Researcher: The target is a histidine kinase/HSP90-like ATPase domain-containing protein from Helcococcus.

Target sequence: MDNIKIDLPSNPQYLQMLRLSTASIANKVGFDIDKVEDVKVVVSEIFTYLLPDNDRILVNFDLSEKGLSICFVRNKIEKEEGLNDANFEIKKQILLYLSDDLQLEDEKITVIINKE

Starting nanobody: QVQLVESGGGLVQAGGSLRLSCAASGFTGRIVVMAWYRQAPGKEREWVAAIVVSSGRTRYADSVKGRFTISRDNAKNTVYLQMNSLKPEDTAVYYCNVVIDPGYTPTLHYWGQGTQVTVSA

Modeller: All structures and binding changes here are computational predictions, not experimental observations.

Researcher: Numbering each chain sequentially, the binder's R57, in CDR2, forms a salt bridge with target D100. How does R57T look for binding?

Modeller: Unremarkable, with predicted binding about the same. Threonine makes no lasting contact with the target, which suggests the salt bridge contributes little. The starting design remains the incumbent, our best so far.

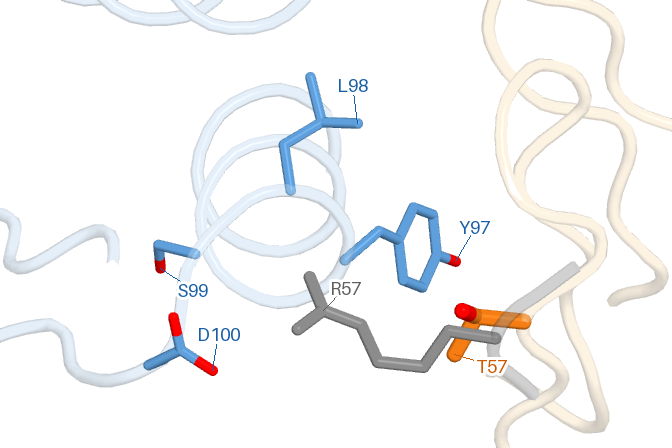
R57T near target Y97 and D100, with the old side chain gray, the new one orange and target residues blue. In every panel, a dashed line is a polar contact in that particular model; the text follows the consensus of the predictions, so the two can differ.

Researcher: In CDR3, D101 pairs with target R19 and rests against V41, close to the like charge of E37. If D101W were made, would binding suffer?

Modeller: Yes, it is expected to suffer badly, so D101 stays. The tryptophan cannot be placed reliably, leaving its contacts unknown. Trading a salt bridge for a bulky ring is a plausible cause.

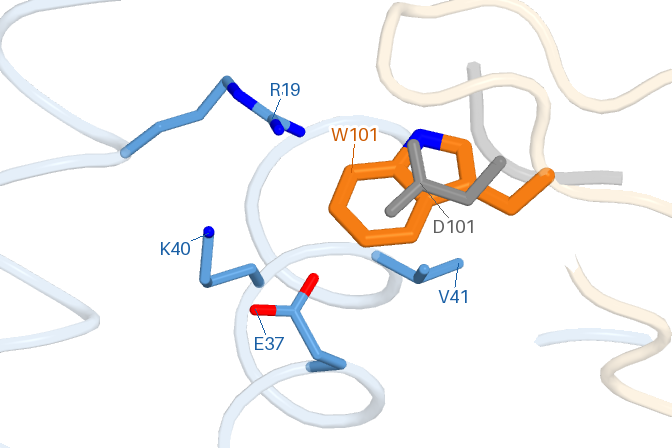
D101W beside target R19, E37 and V41.

Researcher: P106, also in CDR3, lies against target T48. Does the P106G mutant lose affinity?

Modeller: No, it gains predicted affinity and becomes the incumbent. Glycine only grazes target E45 and T48, and binder T107 loses contact with target V41, so the contacts don't explain the gain. Perhaps removing proline's rigid ring lets the loop settle more comfortably.

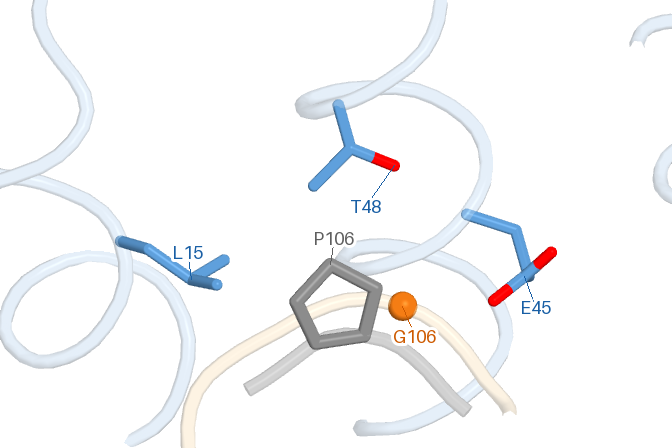
P106G with target L15, E45 and T48.

Researcher: In this incumbent, R59 of CDR2 touches target Y97 and hydrogen-bonds to the backbone of S99. If R59H were the only difference, would binding remain the same?

Modeller: No, it is predicted to increase, and R59H is carried forward. Histidine keeps the Y97 contact without the hydrogen bond. Its compact ring may suit the tyrosine better than a long, flexible arginine does.

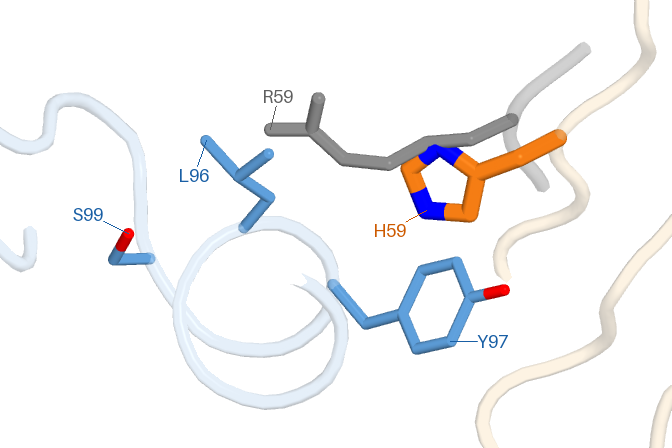
R59H near target L96, Y97 and S99.

Researcher: The backbone of G103 in CDR3 hydrogen-bonds to target R19. How does G103T look?

Modeller: Neutral, with modelled binding essentially unchanged, so glycine stays. Threonine makes the same backbone bond, which probably explains why adding a side chain matters little.

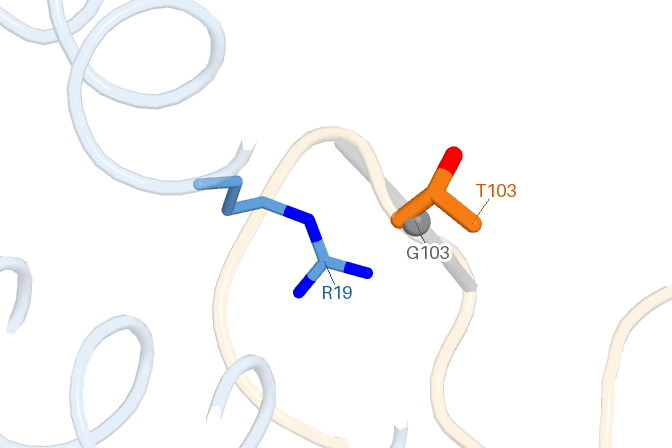
G103T beside target R19.

Researcher: Binder D101 still bridges to target R19 and touches V41. Would binding suffer with D101F?

Modeller: Yes, predicted binding falls steeply, and the mutant is dropped. Phenylalanine lies against target R19, K40, V41 and S44, while binder T105 gains a backbone hydrogen bond to R19. With both aromatic replacements faring so poorly, extra surface contact seems no substitute for a small, negative partner to R19.

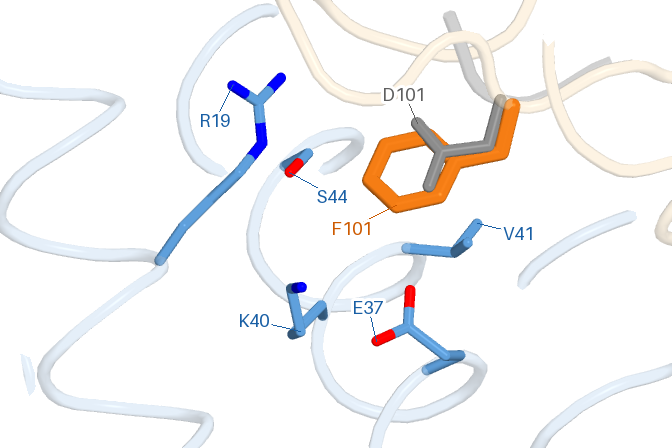
D101F among target R19, K40, V41 and S44.

Researcher: R30 in CDR1 forms a salt bridge with target D38, leans on E37 and hydrogen-bonds to its backbone. Does R30L lose affinity?

Modeller: Yes, computed affinity is lost, so R30 stays. Leucine touches E37 but makes neither polar interaction. Elsewhere, binder V32 and T107 gain contact with target V41, and binder W47 with target Q93, while binder R57 loses its salt bridge and T107 its backbone bond to target E45. A greasy side chain may suit this acidic patch poorly, though those other shifts blur the cause.

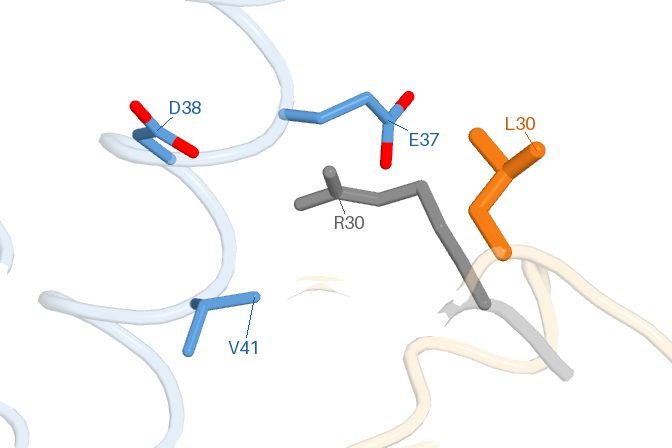
R30L near target E37, D38 and V41.

Researcher: If R30E were the only change, replacing that same partner of target E37 and D38, would binding remain the same?

Modeller: No, it is expected to decrease, and the incumbent stands. Glutamate finds no stable contact, plausibly because the two acidic target residues repel it.

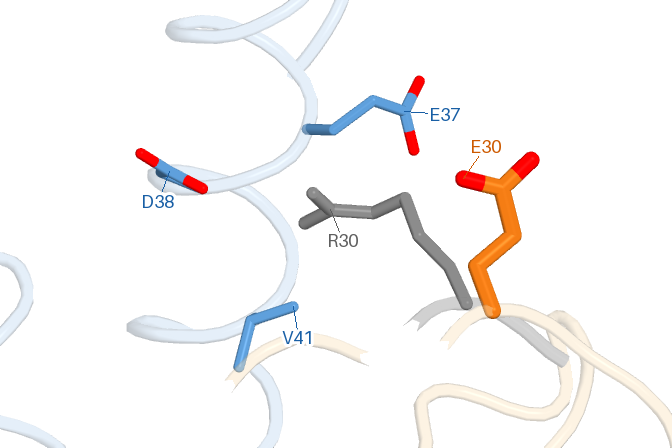
R30E near target E37, D38 and V41.

Researcher: H109 in CDR3 sits against target I90 and I94. How does H109V look for binding?

Modeller: Promising: predicted binding improves, making this the new incumbent. Valine touches target N87 and I90. Binder V32 gains contact with target V41, binder V33 with target I94, and the binder's G106 backbone hydrogen-bonds to target T48. Meanwhile, binder W47 and R57 lose target Y97 and D100, respectively. A smaller, nonpolar side chain may let the nanobody seat better against these helices.

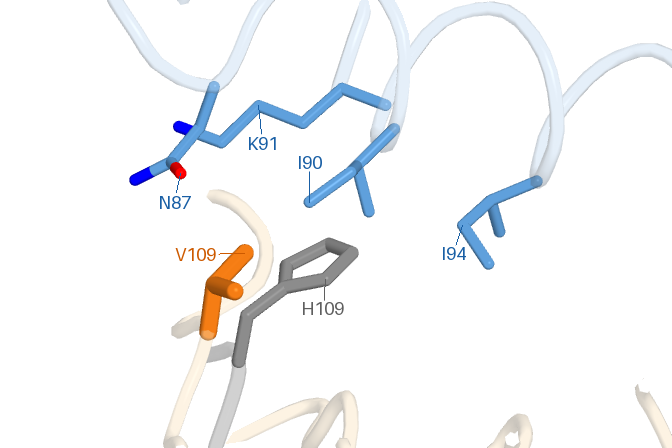
H109V with target N87, I90 and I94.

Researcher: Binder R30 still holds target E37 and D38. If R30S were made now, would binding suffer?

Modeller: No, it is predicted to hold roughly steady, and the incumbent keeps arginine. Serine has no persistent target contact, but binder T105 gains a backbone hydrogen bond to target S44, which may compensate. Arginine therefore seems dispensable in this background. The leucine and glutamate mutants lack H109V, so the comparison with them is imperfect.

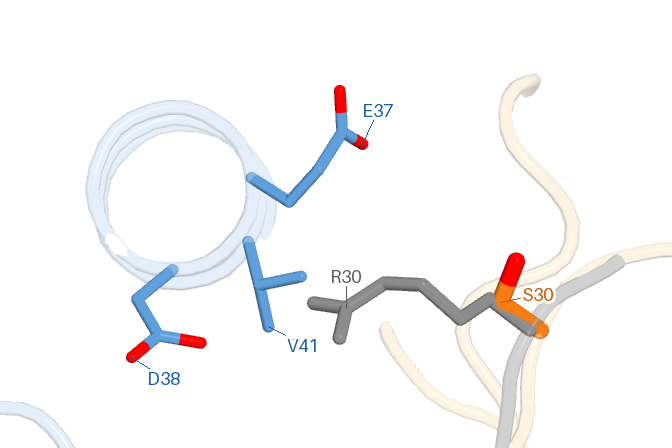
R30S near target E37, D38 and V41.

Researcher: Back to binder G103 and its backbone bond to target R19. Does G103N lose affinity?

Modeller: No, modelled affinity is preserved, though without a gain glycine stays. Asparagine keeps that bond, adds a backbone bond to target Q16 and reaches R19 with its side chain. New hydrogen bonds may merely repay the cost of giving up bonds to water.

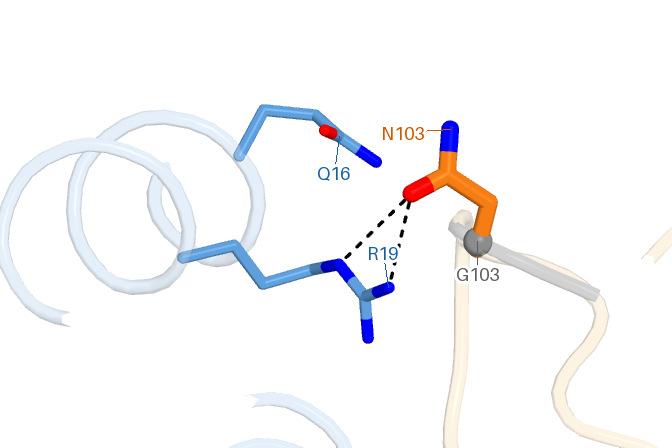
G103N beside target Q16 and R19.

Researcher: V32 in CDR1 nestles against target V41 and L98. With V32W as the only difference, would binding remain the same?

Modeller: No, predicted binding drops sharply, so valine stays. Tryptophan touches the same two residues, but binder R30 loses all its contacts with target E37 and D38. Since R30S gives those up at little cost, the likelier problem is that the large ring disturbs the fit more broadly.

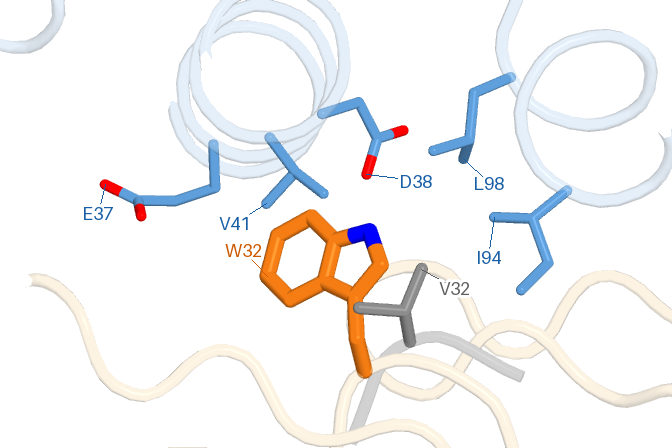
V32W among target E37, D38, V41 and L98.

Researcher: Binder G106 now hydrogen-bonds through its backbone to target T48. How does the reversal G106P look?

Modeller: Poor; computed binding deteriorates, and glycine is retained. Proline touches target L15 and T48, but the hydrogen bond is gone. Binder V32 loses target V41, while binder W47 regains target Y97. Proline restricts the backbone and has no amide hydrogen to donate. Glycine is also preferred in the earlier background without that bond, so backbone freedom probably matters.

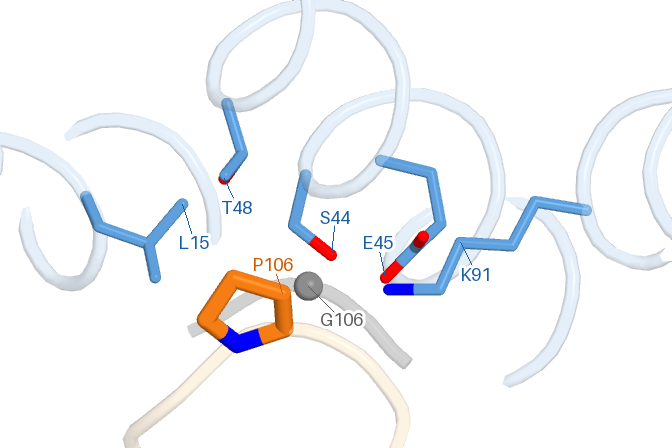
G106P with target L15, E45 and T48.

Researcher: Y104 in CDR3 only brushes target L15. If Y104H were made, would binding suffer?

Modeller: No, it is expected to hold steady, leaving the incumbent in place. Histidine makes the same glancing contact, so neither ring appears to contribute much.

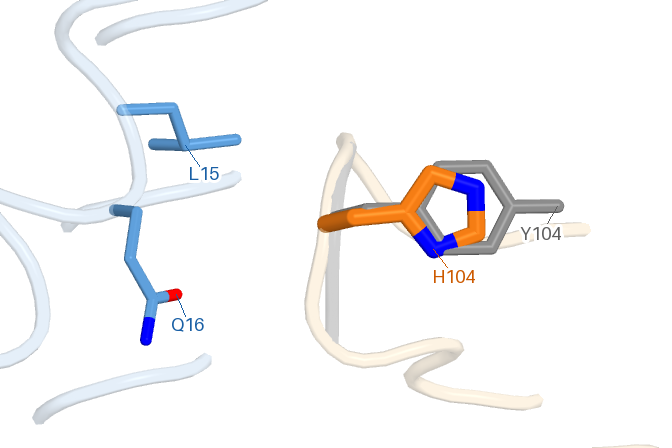
Y104H near target L15 and Q16.

Researcher: Take binder G106 again, with its backbone bond to target T48. Does G106R lose affinity?

Modeller: Yes, a great deal of predicted affinity is lost, and G106 stays. Arginine rests on T48 without the hydrogen bond, and binder V32 again loses target V41. Proline's rigidity is thus unlikely to be the whole story: this position seems to fit best with no side chain.

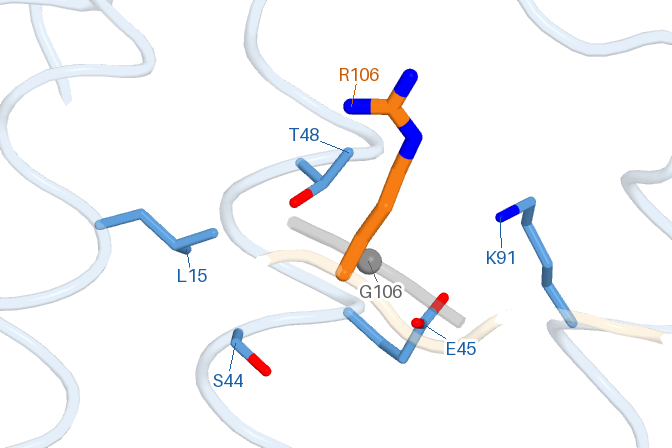
G106R with target E45, T48 and K91.

Researcher: Binder Y104 has just that light contact with target L15. If Y104D were the only change, would binding remain the same?

Modeller: Yes, about the same in the prediction, so tyrosine stays. Aspartate also just skims L15. Tolerance of such different sizes and charges suggests a position at the edge of the interface.

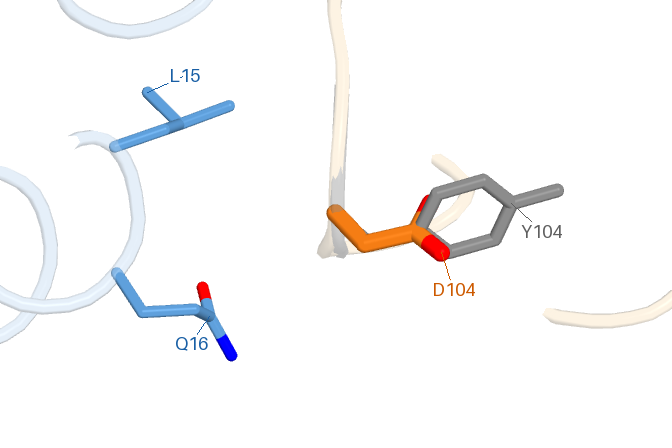
Y104D near target L15 and Q16.

Researcher: T107 in CDR3 lies against target E45 and hydrogen-bonds to it through both backbone and side chain. How does T107E look?

Modeller: Very poor; modelled binding deteriorates greatly, and threonine stays. Glutamate bridges to target R19 and touches V41 and E45, but loses both hydrogen bonds and puts a negative charge beside E45. Binder G103 and G106 lose their backbone bonds, and binder V33 loses target I94. Binder W47, V52 and R57 do gain target Y97, L98 and D100, respectively, but repulsion and the disrupted CDR3 bonds probably outweigh that.

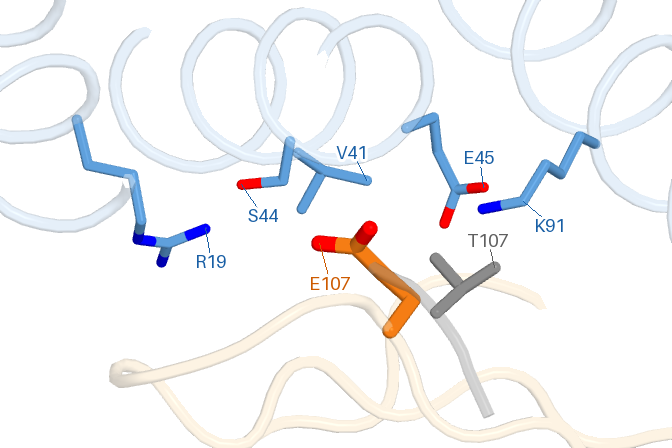
T107E among target R19, V41 and E45.

Researcher: V52 in CDR2 presses against target Y97. If V52S were made, would binding suffer?

Modeller: Yes, it is predicted to suffer, so valine stays. Serine hardly reaches target Y97 and L98. Binder R30 trades its usual contacts for a salt bridge to target E37, binder R57 approaches the like charge of target K35, and binder W47 gains contact with Y97. Losing valine's nonpolar support for the tyrosine may let the interface shift.

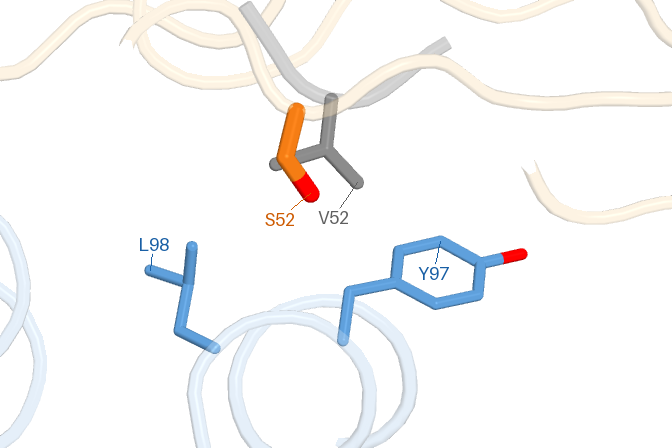
V52S beside target Y97 and L98.

Researcher: Which design is best overall?

Modeller: The one carrying P106G, R59H and H109V. It is predicted to bind far better than the start, and its interface is modelled with confidence.

Final nanobody: QVQLVESGGGLVQAGGSLRLSCAASGFTGRIVVMAWYRQAPGKEREWVAAIVVSSGRTHYADSVKGRFTISRDNAKNTVYLQMNSLKPEDTAVYYCNVVIDPGYTGTLVYWGQGTQVTVSA

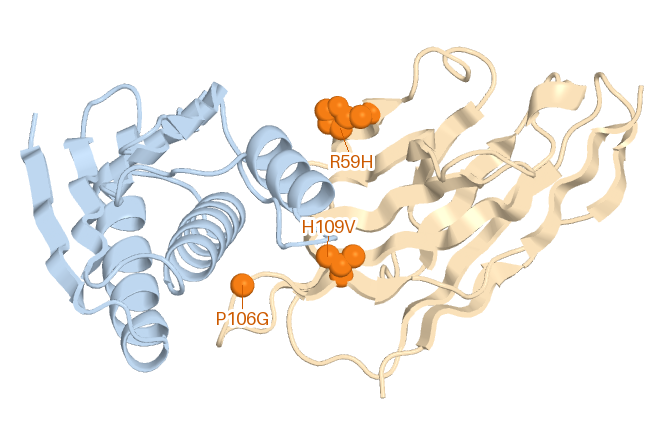
The final complex, with the target pale blue, the binder pale orange and side chains that differ from the start as orange spheres.

Researcher: What does this target want from a binder?

Modeller: The predictions favor a closely fitted polar stretch in CDR3: aspartate at 101 to pair with target R19, glycine at 106 beside target T48, and threonine at 107 to hydrogen-bond with target E45. They also favor compact side chains on the nonpolar surfaces: valine at 32 against target V41 and L98, valine at 52 and histidine at 59 against target Y97, and valine at 109 against target I90.

Binder positions 57, 103 and 104 tolerate the replacements considered. At 30, facing the target's acidic patch, arginine and serine fare alike, while leucine and glutamate are disfavored. The predictions also argue against proline at 106 and serine at 52, and most strongly against large aromatics at 32 or 101, arginine at 106 and glutamate at 107.